The target is a SUI1 domain-containing protein from a Marinimicrobia bacterium.

Target sequence: MEEIPNREQNLRIHLDRKVGGKVLTVIRGYRGTSERLKELGKYLRSSCSTGGSVKNNEILIQGNFREKVRDLLQTKGYQAKLSGG

Starting antibody Fv, numbered sequentially along each chain: VH: QVQLVQSGAEVKKPGASVKVSCKASGYDINKYLISWVRQAPGQGIEWMGWIIARYDVANYAQKVQGRVTMTTDRSTSTAYMDLRSLRSDDTAVYYCARAGLFSSGSESPLDRIDVWGQGTTVTVSS VL: DVVMTQSPLSLPVTLGQPASISCRSSQSYDPEYGNTSLNWFQQRPGQSPRRLIYKISNRDSGVPDRFSGSGSGTDFTLKISRVEAEDVGFYYCMQAYLGLQTFGGGTKVEIK

Predicted complex (target, then binder):
């Protein structure tokens, strides 16, 4: 479970549509510790002023924040792309 | 030409607030960060925080957390730093500075401070 | 947290002689960006800082070639090959780490 620099990560940002019309922004493809992933999830939740969770090595953010999340991840050095376009 | 022009000097009493402005010209404020630092008389440079204008997302230094709010007005290309509950040790010259927003190679965008404002002297005295 | 240590704190030099300023970082690795970078700023008396060196060794536009930067890991150096009167002032190193910007304590360069 080795840490790698953010610039070597290749994250994918998806929209998942849930029952009842709810939408999640989902960040996939993280390679590293679950502690670092949870901290990143906290940062993204707080930055978007919304709820979410980290599970199954993915960050889930309530709402449609694909572009904002991509840009925020890029400011932290991640390679991040919108997926499912 | 890229410029950051700050508001004028302020004299405040302990317990008051100060709001320093930083007007950006010559570039798109939505493509960069604005970093705020201060320099007390005869002292070194102390980082206070930064803000991403496009999203109004800020990160504050621990020492000033809870007393500072950084904002932008994108329609006027102006960043603001509002420091509350002033104390005499907040006496300093306050600077805004432009930093990068996205990484370039192995370098943090925060390493790319390239333009500074002229500074705003804030004096806090009873 | 990063600690940036500059030495010397005060550097009196004779005009035309070389000057060397050291900066040491407590961190050589940034989990966000890998190896850390380093920047040097000059602050002349009564002026705002200006960038001299970025990415360890690259001179900013308009910076005279008597300024050079070097180093790696945690140890970095700013050199002035021949000090001129206009070089009087303070010099600061700066490094980003985990979303924070940390400046060294500064080095005062003055003519003796």

All structures and binding effects described here were computed by a prediction model, not measured in a lab.

## Mutant 1: heavy-chain Y55F

With heavy-chain Y55F, the modelled interface deteriorated. In the parent (the best design so far), this CDR-H2 tyrosine lay against the target's helical K68 and D71 and hydrogen-bonded to D71. Phenylalanine lacks the hydroxyl, and the mutant had no reliable docking, suggesting that this bond helped position the antibody.

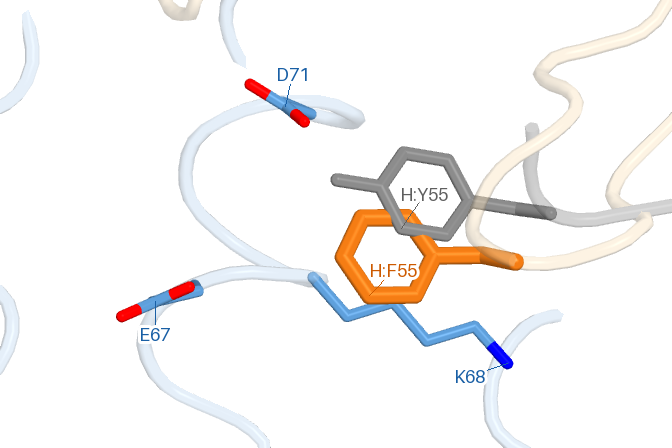
Heavy-chain Y55F beside target E67, K68 and D71, with the old side chain gray, the new one orange and target residues blue. Each close-up shows one of several predicted models, with close polar atoms joined by dashes; the description keeps to bonds found in a majority of the models.

## Mutant 2: heavy-chain Y55N

Heavy-chain Y55N brought a large predicted loss, and placement on the target was again uncertain. Asparagine can donate hydrogen bonds, but it is short and has no ring. It probably replaced neither tyrosine's reach to target D71 nor its broad contact with K68.

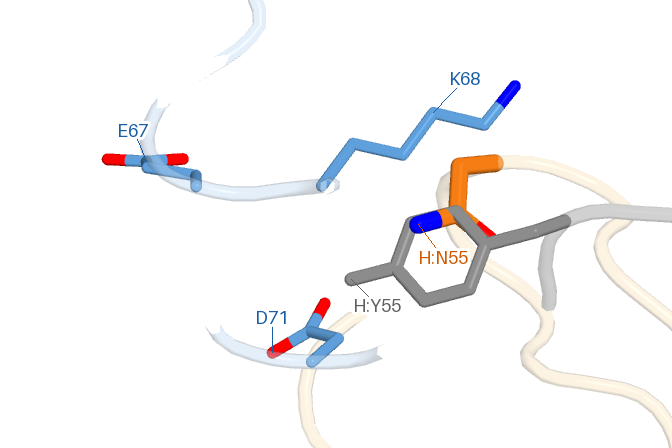
Heavy-chain Y55N with target E67, K68 and D71.

## Mutant 3: light-chain P31D

Light-chain P31D ranked worse. This CDR-L1 proline only grazed target I4 and P5, yet the mutant had no dependable binding position. Such light contact explains little, though proline's rigidity may have shaped the loop.

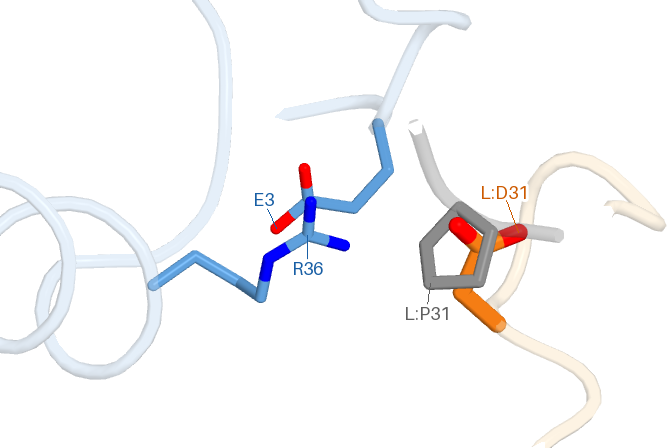
Light-chain P31D with target E3 and R36.

## Mutant 4: four heavy-chain swaps

Heavy-chain D56E/V57A/S103I/I113K was predicted to be very damaging. In the parent, V57 in CDR-H2 rested on target L72 and S103 in CDR-H3 brushed Q74, while D56 and I113 made no lasting contact. The mutant could not be placed with confidence. Shrinking valine may have cost a hydrophobic contact, but no swap could be singled out.

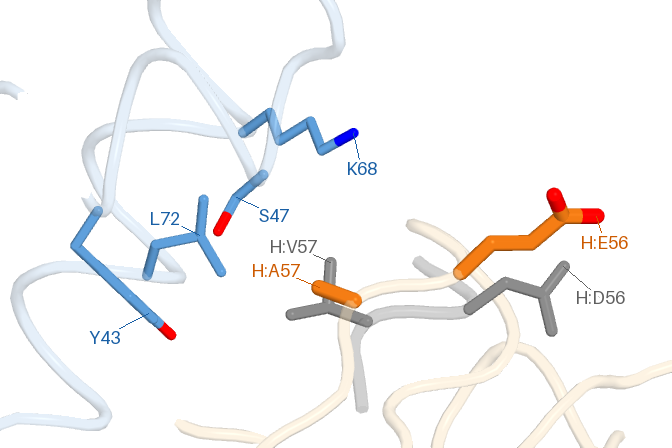
Heavy-chain V57A and D56E with target Y43, S47, K68 and L72.

## Mutant 5: heavy-chain Y55E

Heavy-chain Y55E ranked far worse and gave no trustworthy complex. Glutamate removed the ring and put a negative charge where tyrosine had bonded to the target's acidic D71. Of the three replacements, phenylalanine cost least, implying that ring and hydroxyl both contributed.

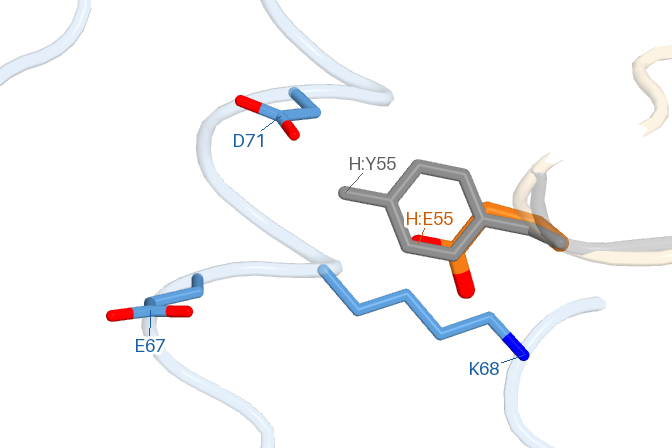
Heavy-chain Y55E, laid onto the parent's pose, with target E67, K68 and D71.

## Mutant 6: heavy-chain F102R

The modelled interface improved greatly with heavy-chain F102R, which became the parent. The CDR-H3 phenylalanine had leaned on target D71, whereas arginine sat near R70, another positive charge. Next door, heavy-chain S103 now nestled against target Q74 and hydrogen-bonded to it through its own backbone.

Like charges would normally repel, so arginine's own contacts did not explain the gain. A flexible, polar side chain may have suited this charged helix better than a ring and let the loop settle.

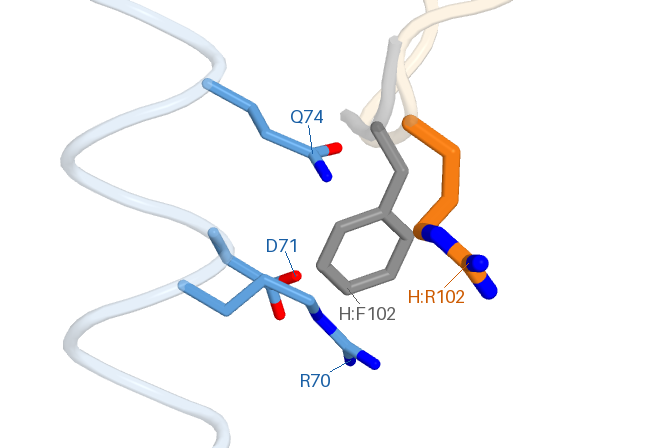
Heavy-chain F102R with target R70, D71 and Q74, the old binder laid onto the new pose.

## Mutant 7: heavy-chain R102W

A large predicted loss followed heavy-chain R102W. Tryptophan gave up the proximity to target R70 and pressed against D71, as phenylalanine had. Both aromatics ranked far below arginine, perhaps because covering a carboxylate with a ring displaces water and offers little in return.

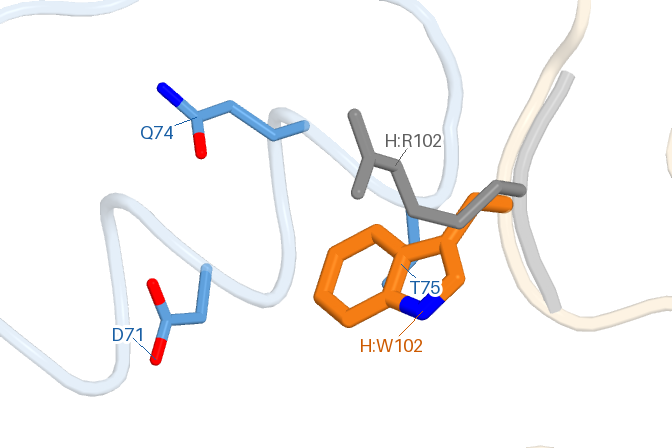
Heavy-chain R102W with target D71, Q74 and T75, the old binder laid onto the new pose.

## Mutant 8: heavy-chain P109L

Heavy-chain P109L made the modelled interface deteriorate sharply. The CDR-H3 proline had fitted against target Q74 and T75 near the helix end, and with leucine the docking became uncertain. Proline's compact ring probably provided both a close fit and a constrained backbone.

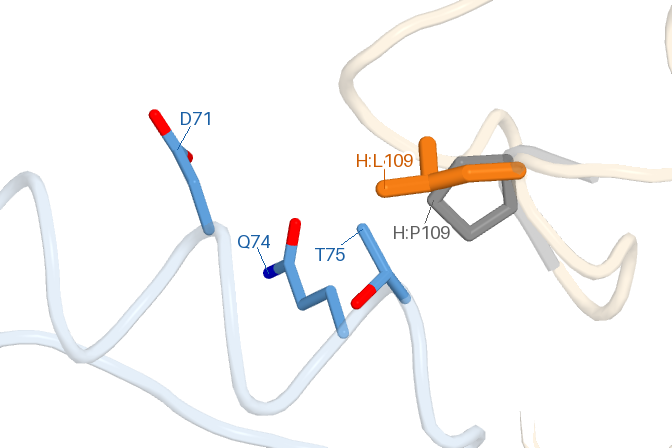
Heavy-chain P109L with target D71, Q74 and T75.

## Mutant 9: swaps in CDR-H3 and CDR-L1

Heavy-chain G100P/S106G/D111T with light-chain S37Y was predicted to be advantageous, and all four swaps were carried forward. Target R7 changed partners. It lost a backbone hydrogen bond from heavy-chain S106 and a salt bridge with D111, but gained contact with light-chain Y37, whose ring can support an arginine as serine cannot. Heavy-chain G106 just grazed target Q79, and P100 and T111 made no steady contact.

The antibody also shifted. Heavy-chain Y55 and S108 hydrogen-bonded to the backbones of target E67 and Q74, respectively, and R54 approached R70. Heavy-chain V57 left target L72, and P109 left T75. The gain could not be assigned to one swap.

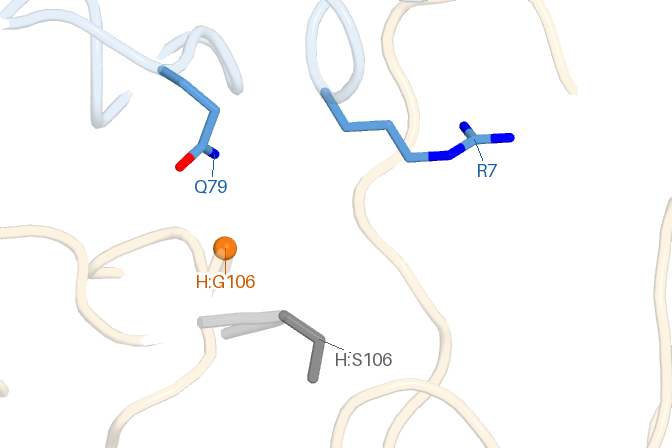
Heavy-chain S106G with target R7 and Q79.

## Mutant 10: one heavy-chain and three light-chain swaps

Heavy-chain R54N with light-chain Y33R/Y37R/G99A ranked far worse. N54 lost the CDR-H2 salt bridge to target E67. Light-chain Y33 had covered target E3, I4 and P5 and shared a backbone hydrogen bond with N6, whereas R33 kept only P5. Light-chain R37 put a positive charge beside target R7, and A99 in CDR-L3 lost glycine's backbone bond to T75. The antibody shifted, and any of these changes could have contributed.

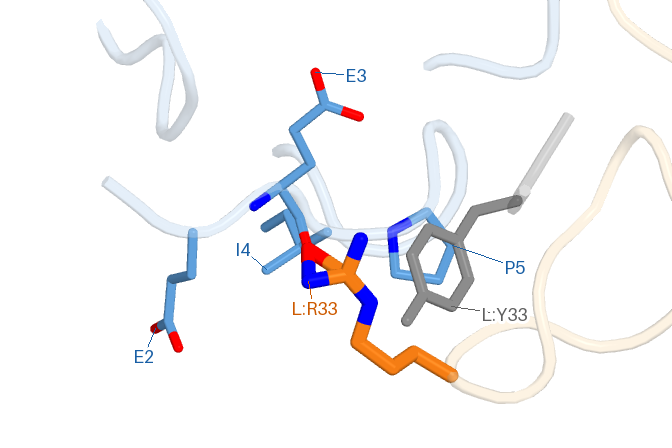
Light-chain Y33R with target E2, E3, I4 and P5, the old binder laid onto the new pose.

## Mutant 11: two swaps in each chain

For heavy-chain R54T/R102S with light-chain Y37L/G99R, the predicted loss was severe. The swaps removed the arginine paired with target E67, the arginine near R70, the ring against R7 and the glycine bonded to T75. No convincing docking emerged to help separate their effects.

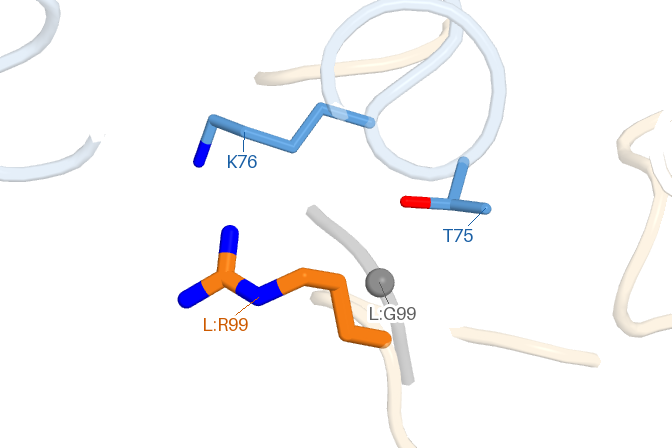
Light-chain G99R with target T75 and K76.

## Mutant 12: light-chain G99L

Light-chain G99L was predicted to be highly damaging. Leucine made side-chain contacts with target Y43, T75 and K76, but glycine's backbone hydrogen bond to T75 disappeared. The antibody moved, and although heavy-chain V57 regained target L72, S103 and S108 lost their hold on Q74. The added bulk seemingly prevented a close backbone approach and dislodged CDR-H3.

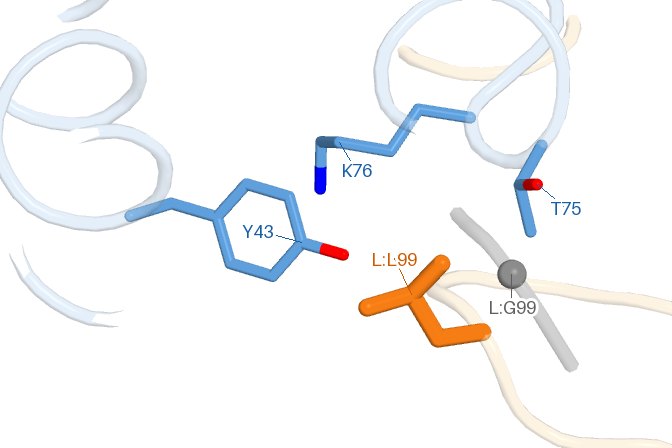
Light-chain G99L with target Y43, T75 and K76.

## Mutant 13: light-chain E32K

Light-chain E32K ranked worse. This CDR-L1 glutamate had no steady contact in the parent, and lysine merely skimmed target E3, I4 and P5, forming no salt bridge. Light-chain Y33 came off E3 and P5, and heavy-chain S108 lost its bond to Q74, though V57 regained L72. Reversing the charge may have unsettled the neighboring tyrosine.

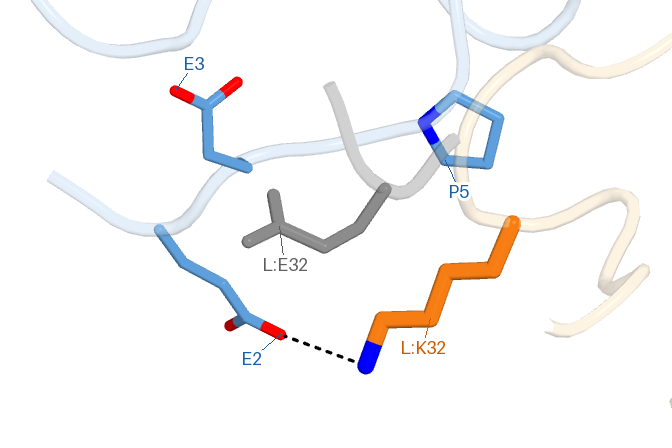
Light-chain E32K with target E2, E3 and P5, the old binder laid onto the new pose.

## Mutant 14: light-chain L98D

Light-chain L98D delivered a predicted gain and became the parent. The CDR-L3 leucine had hydrogen-bonded to target K76 only through its backbone. Aspartate kept that bond and added a salt bridge and a backbone-to-backbone bond with K76, plus a hydrogen bond to N6. A short acid apparently suited the site between a lysine and an amide.

Heavy-chain P109 also regained target T75. These gains seemingly outweighed the loss of S103's packing on Q74 and of the bonds from Y55 and S108 to the target backbone.

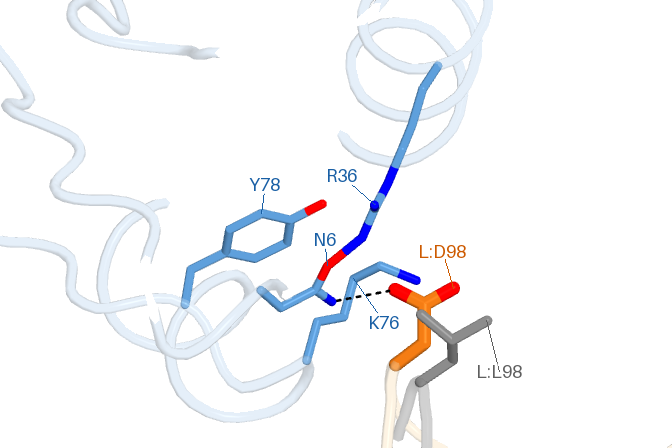
Light-chain L98D with target N6, R36, K76 and Y78.

## Mutant 15: swaps in CDR-H3 and CDR-L3, plus CDR-L1

The modelled interface deteriorated markedly with heavy-chain A99G and light-chain Y37S/D98G/Q101L. Light-chain S37 no longer reached target R7, and G98 lost every link to N6 and K76. The other two positions made no steady contact before or after. The antibody shifted, picking up other contacts at Q74 and T75 while heavy-chain W50 left T75 and R54 left E67. Losing the tyrosine and aspartate was a plausible cause, though neither swap was tested alone.

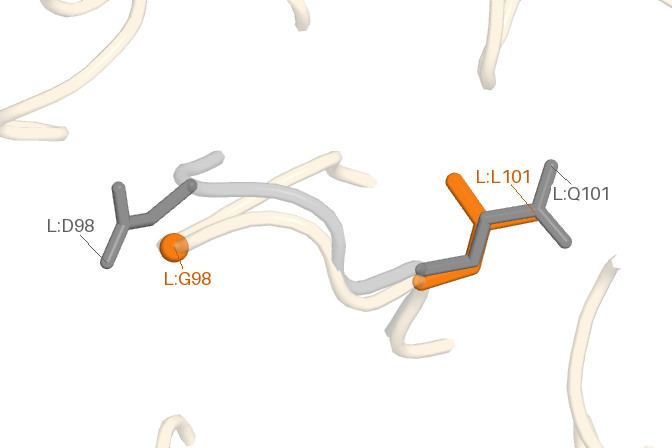
Light-chain D98G and Q101L, the old binder laid onto the new pose, with no target residue close enough to draw.

## Mutant 16: two swaps in each chain

Heavy-chain L33A/P100F with light-chain N35I/D98L ranked far below the parent and left the docking unresolved. Heavy-chain L33 in CDR-H1 had only brushed target T75, and P100 had no lasting contact. Light-chain N35 had bonded to target R7 through its backbone. Leucine at light-chain 98 could not form the K76 salt bridge, which probably explained part of the drop.

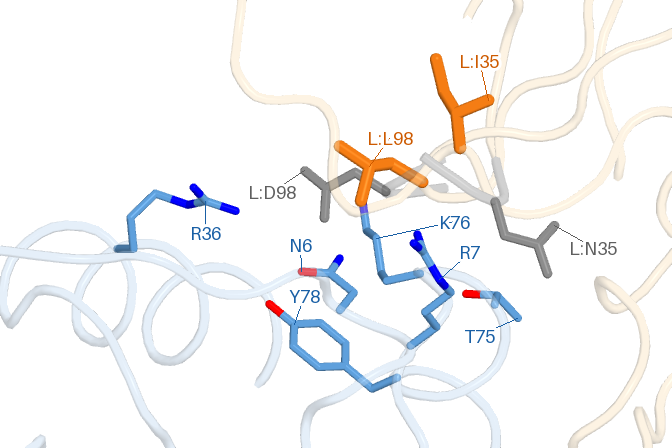
Light-chain D98L and N35I with target N6, R7, R36, T75, K76 and Y78.

## Mutant 17: swaps in four loops

Heavy-chain L33I/P109A with light-chain G34L/G99S produced a steep predicted loss. Heavy-chain A109 lost proline's contacts with target Q74 and T75, while I33 still only brushed T75. Light-chain position 34 stayed clear of the target, and S99 pressed on K76, which glycine had only skimmed. The backbone bonds from light-chain N35 to R7 and D98 to K76 vanished. Replacing a proline and two glycines may have reshaped the loops.

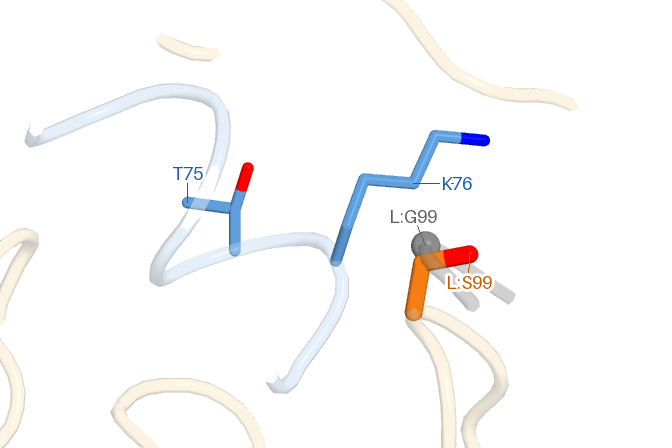
Light-chain G99S with target T75 and K76.

## Mutant 18: one heavy-chain and three light-chain swaps

Heavy-chain L110P with light-chain N35H/Y97F/G99A was predicted to be strongly damaging. Light-chain Y97 had rested on target N6 and hydrogen-bonded to its side chain and backbone. Phenylalanine, lacking the hydroxyl, only grazed P5 and R7. Light-chain H35 lost the bond to R7 and A99 pressed on K76, while heavy-chain P110 kept contact with T75. The antibody shifted, breaking the links from heavy-chain R54 to E67 and S103 to Q74. No single swap could be blamed.

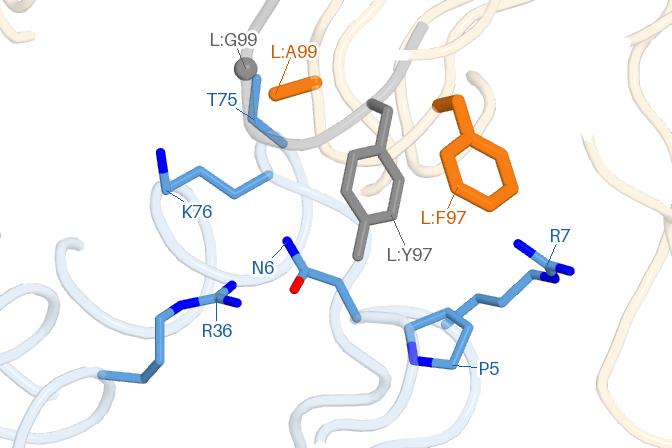
Light-chain Y97F and G99A with target P5, N6, R7, R36, T75 and K76.

## What this target wants

The best design was mutant 14, carrying heavy-chain F102R/G100P/S106G/D111T and light-chain S37Y/L98D. It ranked far better than the start, with a confidently modelled interface.

Final sequence: VH: QVQLVQSGAEVKKPGASVKVSCKASGYDINKYLISWVRQAPGQGIEWMGWIIARYDVANYAQKVQGRVTMTTDRSTSTAYMDLRSLRSDDTAVYYCARAPLRSSGGESPLTRIDVWGQGTTVTVSS VL: DVVMTQSPLSLPVTLGQPASISCRSSQSYDPEYGNTYLNWFQQRPGQSPRRLIYKISNRDSGVPDRFSGSGSGTDFTLKISRVEAEDVGFYYCMQAYDGLQTFGGGTKVEIK

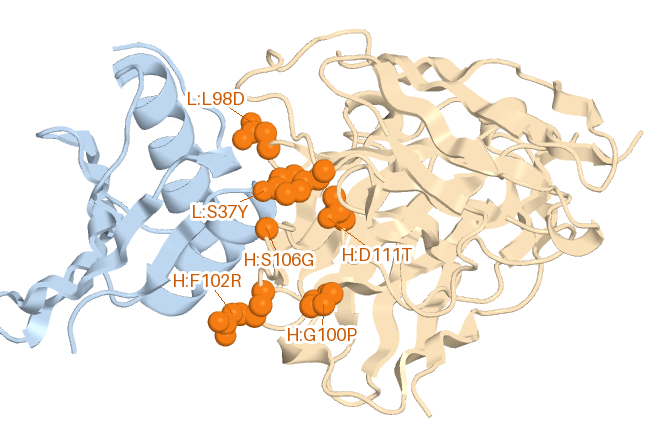
The final complex, with the target pale blue, the binder pale orange and side chains that differ from the start as orange spheres.

The predictions favor a binder that holds both the target's E67–K76 helix and its N6 and R7. On the heavy chain, single swaps support tyrosine at 55 against K68 and D71, arginine over an aromatic at 102, and proline at 109 against Q74 and T75. The final model also pairs heavy-chain R54 with E67, bonds S103's backbone to Q74, and sets hydrophobic V57 on L72 and W50 and L110 on T75.

On the light chain, the predictions favor aspartate at 98, linking target K76 and N6, with glycine beside it at 99. Tyrosines at 97 for N6 and at 37 for R7, and N35's backbone bond to R7, also look useful, though they were changed only in combinations.

The models argue against removing heavy-chain Y55's ring or hydroxyl, adding bulk at light-chain 99, or placing aspartate at light-chain 31 or lysine at 32. Extra contact from a larger side chain did not pay when hydrogen bonds were lost with it.